# Nanobody substitutions against a mycobacterial phasin domain protein

The target was a phasin domain-containing protein from Mycobacterium.

Target sequence: MTRGAEERTPPSQPTLSSITAMQQWWSATQDDFNDMQKSAGDVQQAMTIFRPGALAAACQQVHDSAEVGLQSHLPSPDAELTAEIHAAIEDYHSAAHMCLAVAAGSPVDYDGEFLSSMSQADKHLRAARDIVKRTLSSI

Starting nanobody, numbered sequentially: QVQLVESGGGLVRTGGSLRLSCAASGSISSDIIMKWYRQAPGLQREWIATIFPSGRTRYASSVEGRFTGSRENEETVYLYLNNLEPEDTAVYYCEVLDYSTGESYWGQGTQVTVSS

Here is the predicted structure of the unmutated complex.
């Protein structure tokens, strides 16, 4: 819920003020991006070695990196960036729920759905990082 | 404590369309994911669509471009099935995931039959 802001879409080229806003936002956010990527990688490793307790912990970390880490920085200064991060969060959250269910012994076969969710989340997170890079490289 | 009711299935010719609905009732949080699955005779249940609390959707590749999910409100979603083919014949199920509790609930399904 945005309160009282009448923001216009930025021009196709970033302005100086939008670059400054992005610098400040990225400085506050970058560690949570890195944590999200690490958490996603740890789940892959935990699935390979088939340790249910390690898998549950890794799945929980994916959930927390998305819903506590990344979510806490929304909205971003750029609407497209916000949309990409939000999509990544939703896909990571869905993947985390599926892997927590598997770790708990669910008989439902989520394997294809889980992998698709993780892949799409990663694509959205990379698209988000590209937006930040493009904006900050305009100087 | 959550009940899900799917409806809207039926018999339709190839190339036809249907709208399925899934309505949840009971004690649920507002922060739920609603998913659609289908199961043809002798096959494993197949995920086909996810509708997130935000209204964002994702689709399996087998139905992308033909099926569209939408959220009417926190408790009701639709699945629009377009350009139906005989291979789409299945029982269609709704699943609700409750983020806040981690609980998963399933409906009893609605039959879709696509004839030549």
């Amino acid at each position: 819920m945005t309160r009282g802001a009448e923001e216009r879409t930025p021009p196709s080229q970033p302005t100086l003020s939008s670059i400054t806003a992005m610098q400040q936002w990225w400085s506050a956010t970058q560690d949570d991006f890195n944590d999200m990527q690490k958490s996603a990688g740890d789940v892959q490793q935990a699935m390979t070695i088939f340790r249910p307790g390690a898998l549950a912990a890794a799945c929980q970390q994916v959930h927390d990196s998305a819903e506590v880490g990344l979510q806490s920085h929304l909205p971003s200064p750029d609407a497209e960036l916000t949309a990409e991060i939000h999509a990544a969060i939703e896909d990571y959250h869905s993947a985390a729920h599926m892997c927590l269910a598997v770790a708990a012994g669910s008989p439902v076969d989520y394997d294809g759905e889980f992998l698709s969710s993780m892949s799409q989340a990663d694509k959205h997170l990379r698209a988000a990082r590209d937006i930040v890079k493009r904006t900050l490289s305009s100087i | 404590q959550v009940q899900l009711v799917e409806s809207g299935g039926g018999l339709v010719r190839t190339g036809g369309s249907l709208r399925l609905s899934c309505a949840a009732s009971g004690s649920i949080s507002s922060d739920i994911i609603m998913k659609w699955y289908r199961q043809a005779p002798g096959l494993q249940r197949e995920w086909i669509a996810t509708i997130f609390p935000s209204g964002r959707t994702r689709y399996a590749s087998s139905v992308e471009g033909r099926f569209t999910g939408s959220r009417e409100n926190e408790e009701t979603v639709y699945l629009y099935l377009n350009n139906l083919e005989p291979e789409d014949t299945a029982v269609y199920y709704c699943e609700v995931l409750d983020y806040s509790t981690g609980e998963s609930y399933w409906g009893q399904g609605t039959q879709v039959t696509v004839s030549s």

All structures and effects on binding described here were computed, not measured.

## The binder's loops and target Glu90 and Asp91

With Ile33→Leu + Arg56→Tyr + Glu95→Ser, the binder was predicted to hold the target less firmly than its parent, the starting design. Ile33 (CDR1) had packed against target Ser94, Arg56 (CDR2) had formed salt bridges with target Glu90 and Asp91, and Glu95 (CDR3) had hydrogen-bonded to target Tyr110. No reliable pose emerged. Losing the positive charge was a plausible cause, though untested alone here.

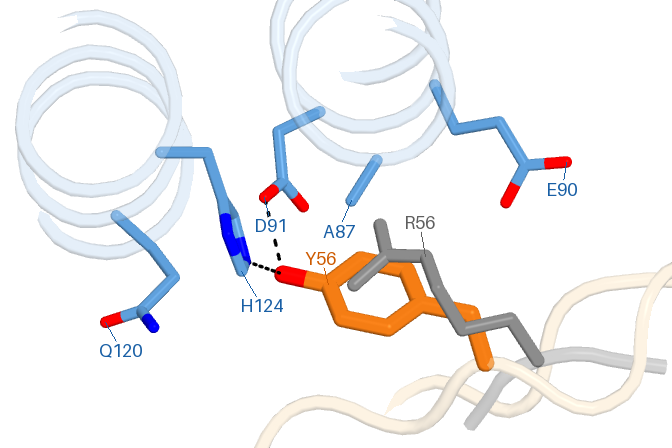
Arg56→Tyr near target Ala87, Glu90 and Asp91, with the old side chain gray, the new one orange and target residues blue. The close-ups each come from a single predicted structure, whose polar contacts are dashed; the discussion ignores those that don't recur across predictions.

Phe52→Asn, in CDR2, sharply lowered predicted affinity. The ring had rested against target Glu90 and Ser94, a surface that a small polar amide probably could not cover. The model could not place this variant with confidence.

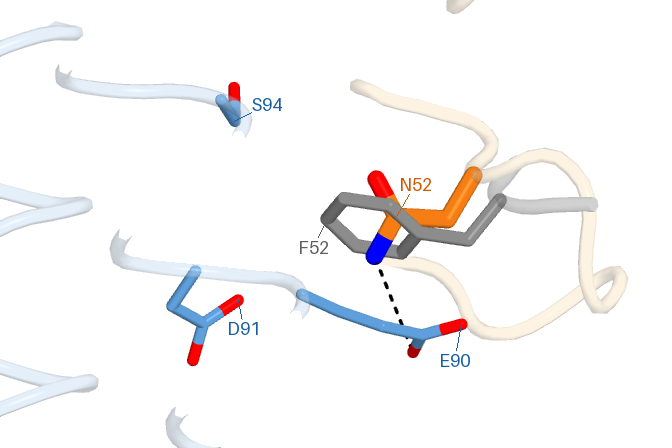
Phe52→Asn beside target Glu90, Asp91 and Ser94.

The Ile33→Val + Arg56→Ser + Tyr99→Phe variant fell far below the parent in predicted binding. It shortened the side chain touching target Ser94, removed the arginine's charge and took the hydroxyl from CDR3's Tyr99, which had packed against target His93 and His97. Its pose was uncertain, and the three effects could not be separated.

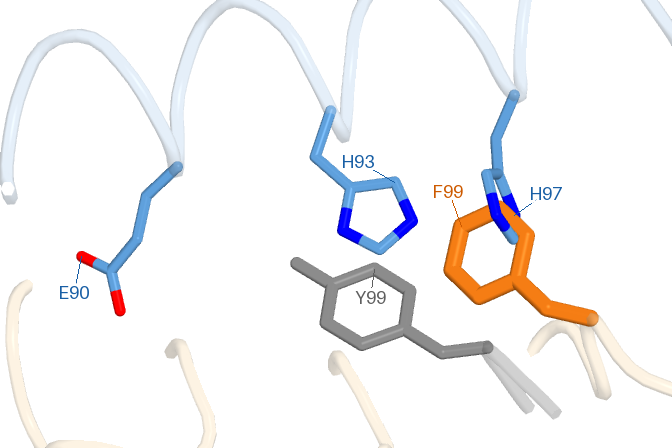
Tyr99→Phe, overlaid on the parent's pose, near target Glu90, His93 and His97.

With Phe52→Gly, the binder's modelled grip weakened, and again no dependable pose was found. Glycine left no side chain to meet target Glu90 and Ser94. Together with the asparagine result, this suggested that the ring's packing mattered.

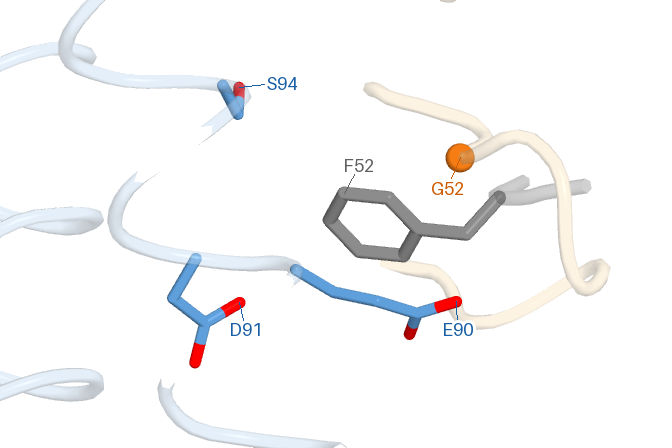
Phe52→Gly beside target Glu90, Asp91 and Ser94.

Arg58→Gln, in CDR2, left predicted affinity about unchanged. Arginine had formed a salt bridge with target Asp91 and hydrogen bonds with Ser116 and Gln120. Glutamine kept only a hydrogen bond to Asp91, and binder Lys35 stopped packing against target Glu113. Arg58 therefore seemed dispensable despite its contacts, but the parent was retained.

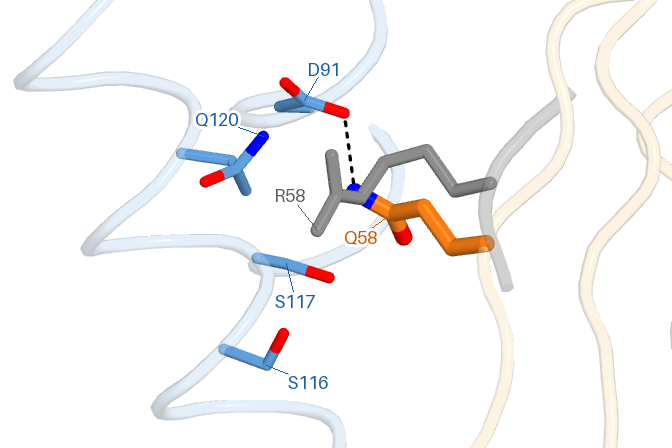
Arg58→Gln among target Asp91, Ser116 and Gln120.

The Lys35→Ser + Phe52→Asp + Arg56→Ser variant greatly underperformed the parent in predicted binding and had no trustworthy pose. CDR1's Lys35 had formed a salt bridge with target Glu113. Removing it and Arg56, while putting a carboxylate near target Glu90, probably traded attraction for repulsion.

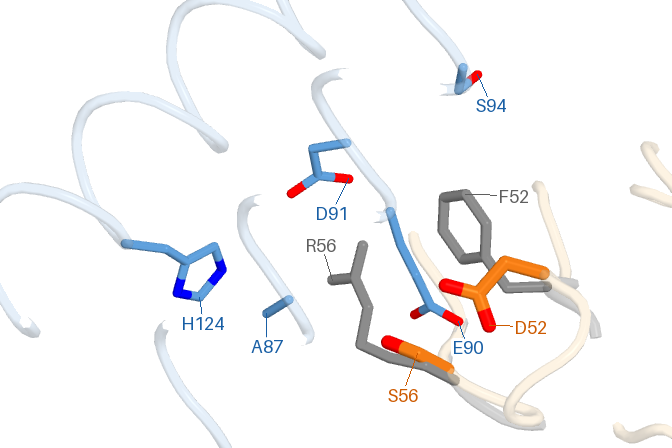
Arg56→Ser and Phe52→Asp, overlaid on the parent's pose, near target Glu90, Asp91 and Ser94.

With Ile33→Leu + Arg58→Thr + Glu103→Lys, the binder was predicted to hold the target much more firmly, and this variant became the parent. Leu33 still packed against target Ser94, Thr58 only grazed target Asp91, and CDR3 position 103 made no lasting contact before or after.

The pose shifted: framework Tyr37 gained packing against target Glu113, framework Trp47 lost its hydrogen bond to that residue, and Phe52 left target Ser94. A more positive CDR3 may have suited the acidic target, but no single substitution could be credited.

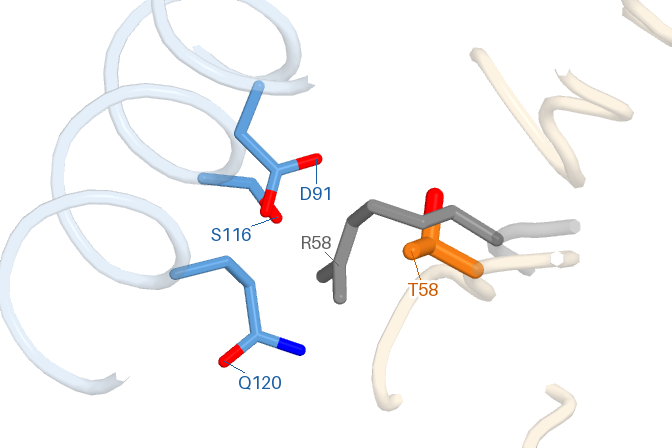
Arg58→Thr near target Asp91, Ser116 and Gln120.

## CDR3 at the target's histidines, and the CDR2 turn

Tyr99→Ile greatly reduced predicted affinity, leaving the pose unresolved. A flat aromatic ring can lie closely against histidines such as target His93 and His97. Branched isoleucine offered neither that shape nor a hydroxyl.

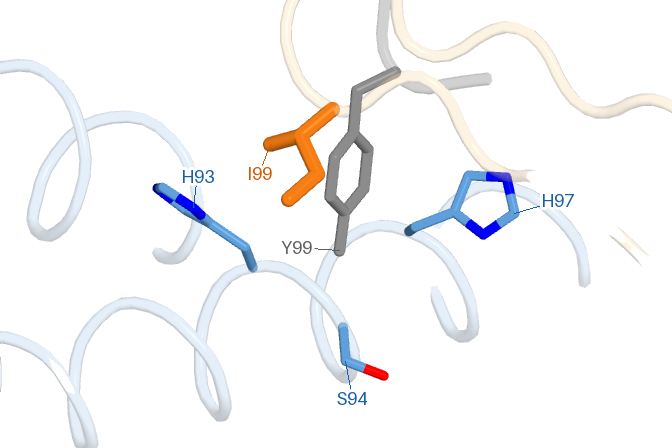
Tyr99→Ile beside target His93, Ser94 and His97.

The Arg56→Lys variant's predicted binding was far poorer than the parent's, with no convincing pose. Besides pairing with target Glu90 and Asp91, arginine had packed against target Ala87 and hydrogen-bonded to its backbone. Lysine kept the charge, so the reach and broad hydrogen-bonding surface of the guanidinium group were probably needed too.

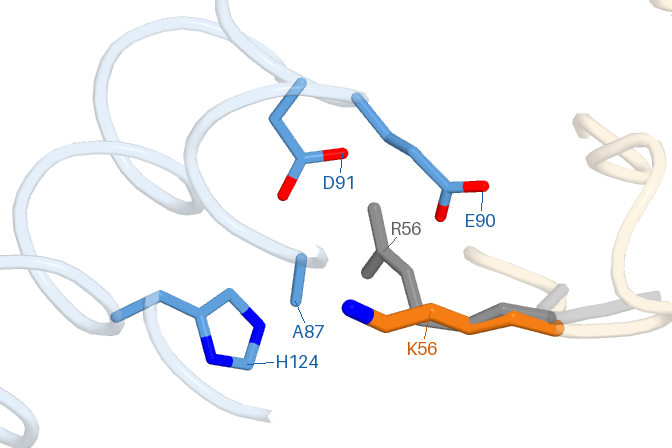
Arg56→Lys, overlaid on the parent's pose, near target Ala87, Glu90 and Asp91.

With Leu97→Ile, in CDR3, the binder was expected to hold the target much less firmly. Leucine had packed against target His97, while isoleucine also reached Met98 and Tyr110. Hydrogen bonds appeared elsewhere, but Arg56 lost its bond to the target's Ala87 backbone and Tyr37 its packing against target Glu113. Branching nearer the backbone may have disturbed the fit.

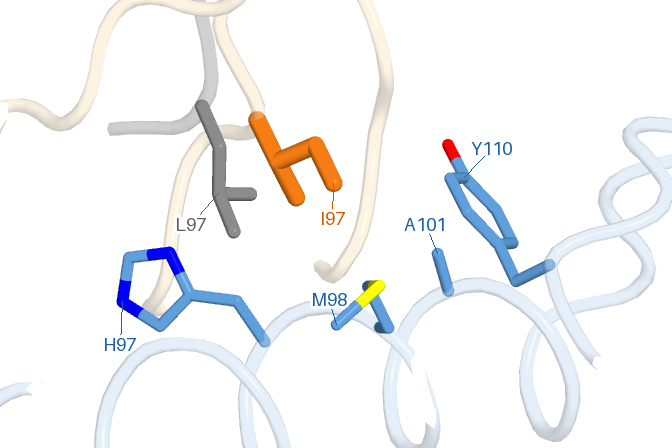
Leu97→Ile near target His97, Met98 and Tyr110, with the parent overlaid on the new pose.

Pro53→Lys, in CDR2, raised predicted affinity and was carried forward. Proline had only brushed target Glu90, and lysine made no persistent contact, so contacts did not explain the gain. A freer backbone or extra positive charge near the acidic patch might have helped.

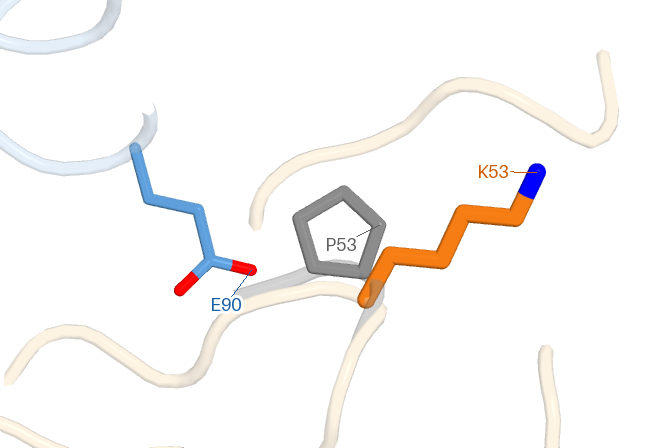
Pro53→Lys near target Glu90.

The Lys35→Arg + Ser54→Phe + Tyr99→Phe variant trailed the new parent by a wide margin in predicted binding and could not be placed reliably. Arginine preserved the charge facing target Glu113, but phenylalanine could not replace the hydrogen bond from CDR2's Ser54 to target Glu90. Tyr99 also lost its hydroxyl, so the cause remained ambiguous.

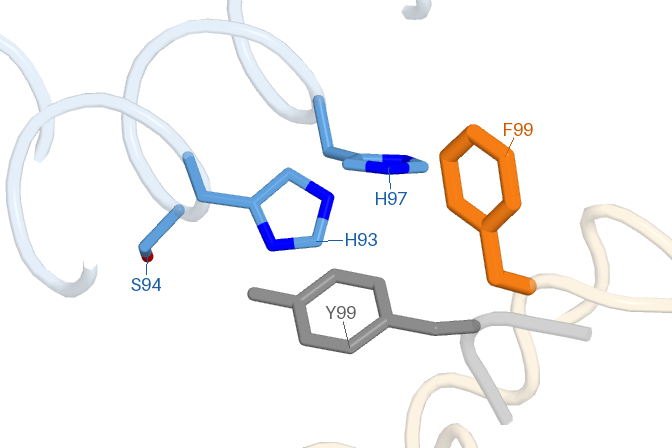
Tyr99→Phe, overlaid on the parent's pose, beside target His93, Ser94 and His97.

With Leu97→Trp, the modelled hold became much weaker. The indole touched target Met98 and Ala101 as well as His97, and binder Trp47 and Thr50 gained hydrogen bonds to target Glu113. The contacts did not explain the loss, but as with isoleucine, touching more of the target brought no benefit.

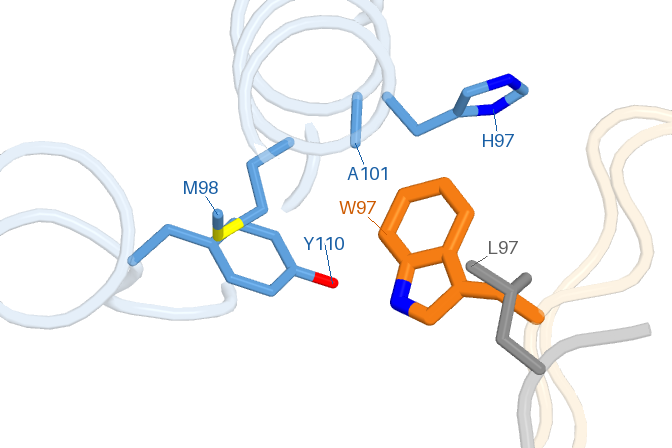
Leu97→Trp among target His97, Met98 and Ala101.

Tyr99→Phe alone lowered predicted affinity steeply. The pose moved, and the ring left target His93 to pack against Gln60, His63, Ala96, His97 and Leu100. Binder Asp31 gained hydrogen bonds to target histidines, while Arg56 lost its bond to target Ala87. The hydroxyl may have favored the original, more polar site, although no steady hydrogen bond from it was seen in the parent.

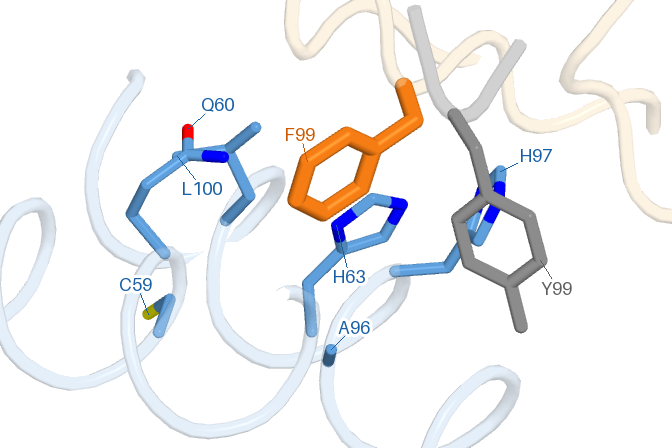
Tyr99→Phe near target Gln60, His63, His97 and Leu100, with the parent overlaid on the new pose.

The Phe52→Pro + Arg56→Asn + Tyr99→Lys variant was predicted to bind far more weakly than the parent, and its pose was indeterminate. It removed the rings lying against target Glu90 and the histidines, along with the salt bridges to Glu90 and Asp91. Each position had already proved sensitive on its own.

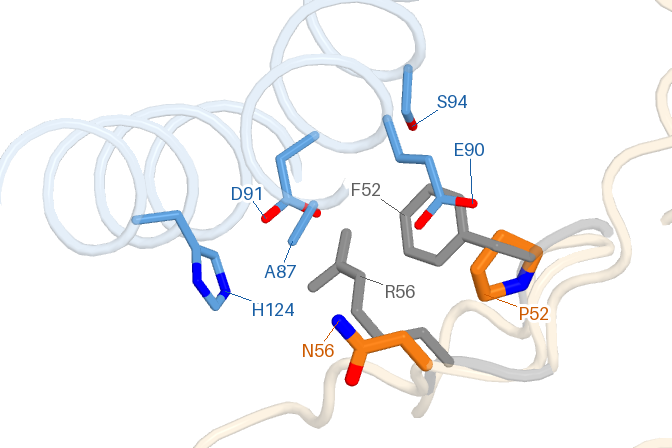
Arg56→Asn and Phe52→Pro, overlaid on the parent's pose, near target Ala87, Glu90 and Asp91.

## Target Glu113 and the neighboring loops

With Thr50→Lys + Phe52→Pro + Leu97→Phe, the binder's predicted hold was much looser. CDR2's Thr50 had made only slight contact with target Glu113, and lysine could in principle have paired with it. However, the variant also altered the packing against target Glu90 and His97 and gave no credible pose, so lysine's own effect was unknown.

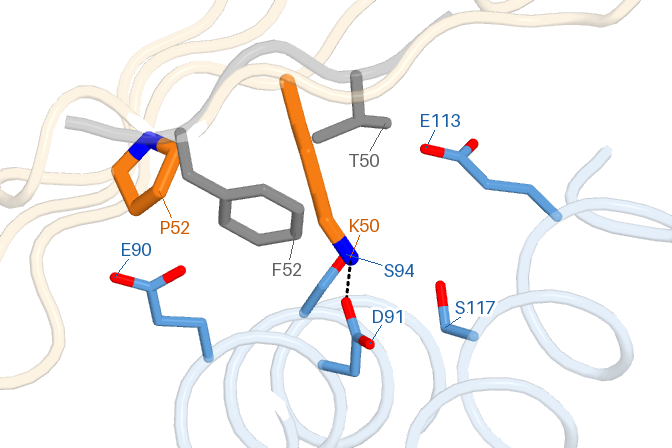
Thr50→Lys and Phe52→Pro near target Glu90, Ser94 and Glu113.

Ile32→Leu + Lys53→Pro + Leu97→Gly cut predicted affinity substantially. CDR1 position 32 made no stable contact in either form, the restored proline skimmed target Glu90, and glycine nearly lost touch with target His97. Undoing the earlier gain and removing leucine's packing probably outweighed new contacts from Lys35, Trp47 and Phe52.

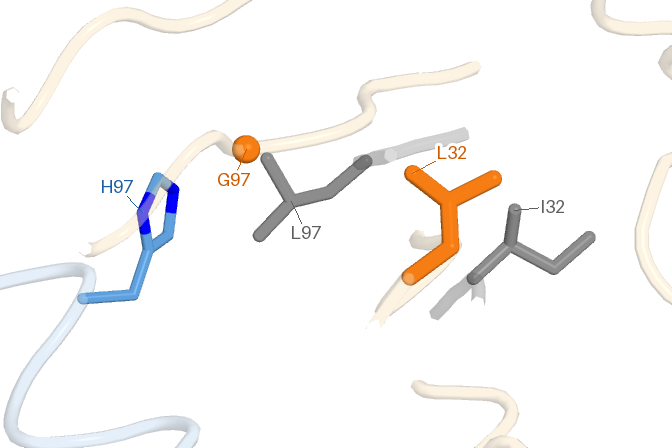
Leu97→Gly and Ile32→Leu, shown with target His97.

The Thr50→His variant outperformed the parent in predicted binding and was kept. Where threonine had scarcely reached target Glu113, histidine both packed against it and hydrogen-bonded to it. The longer, polar side chain apparently suited the carboxylate, although Lys35 gave up its packing there while keeping its salt bridge.

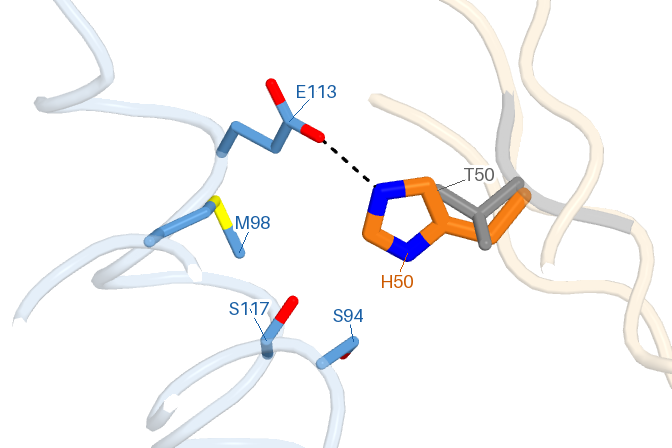
Thr50→His among target Ser94, Met98, Glu113 and Ser117.

## What this target wants from a binder

The best design carried Ile33→Leu + Thr50→His + Pro53→Lys + Arg58→Thr + Glu103→Lys. It was predicted to bind far better than the starting nanobody, with a confidently modelled interface.

Final sequence: QVQLVESGGGLVRTGGSLRLSCAASGSISSDILMKWYRQAPGLQREWIAHIFKSGRTTYASSVEGRFTGSRENEETVYLYLNNLEPEDTAVYYCEVLDYSTGKSYWGQGTQVTVSS

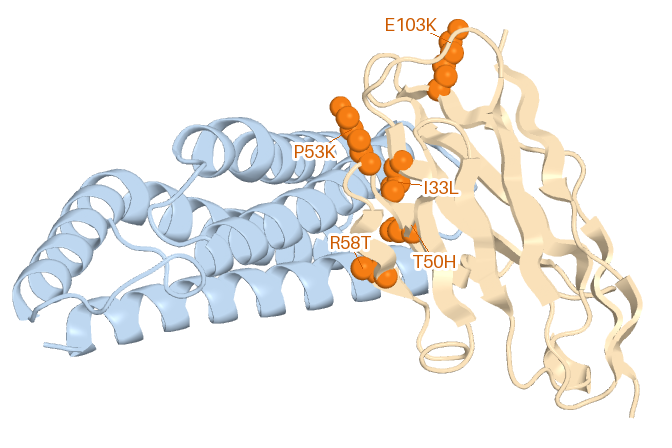
The final complex, with the target pale blue, the binder pale orange and side chains that differ from the start as orange spheres.

At target Glu90 and Asp91, the predictions favored arginine at binder position 56, which also hydrogen-bonded to target His124 and the Ala87 backbone. Beside it, Phe52 supplied aromatic packing and Ser54 a hydrogen bond. Around target Glu113, the favored arrangement combined the charge of Lys35, hydrogen bonds from Tyr37 and His50, and packing from Trp47. Against the target's histidines, the predictions preferred tyrosine at position 99 and leucine at 97.

There was more freedom at position 58, which did not need arginine, and at 53, where lysine was preferred to proline. The predictions argued against shrinking Phe52 and against seemingly conservative swaps such as Arg56→Lys, Leu97→Ile and Tyr99→Phe, even when these added contacts.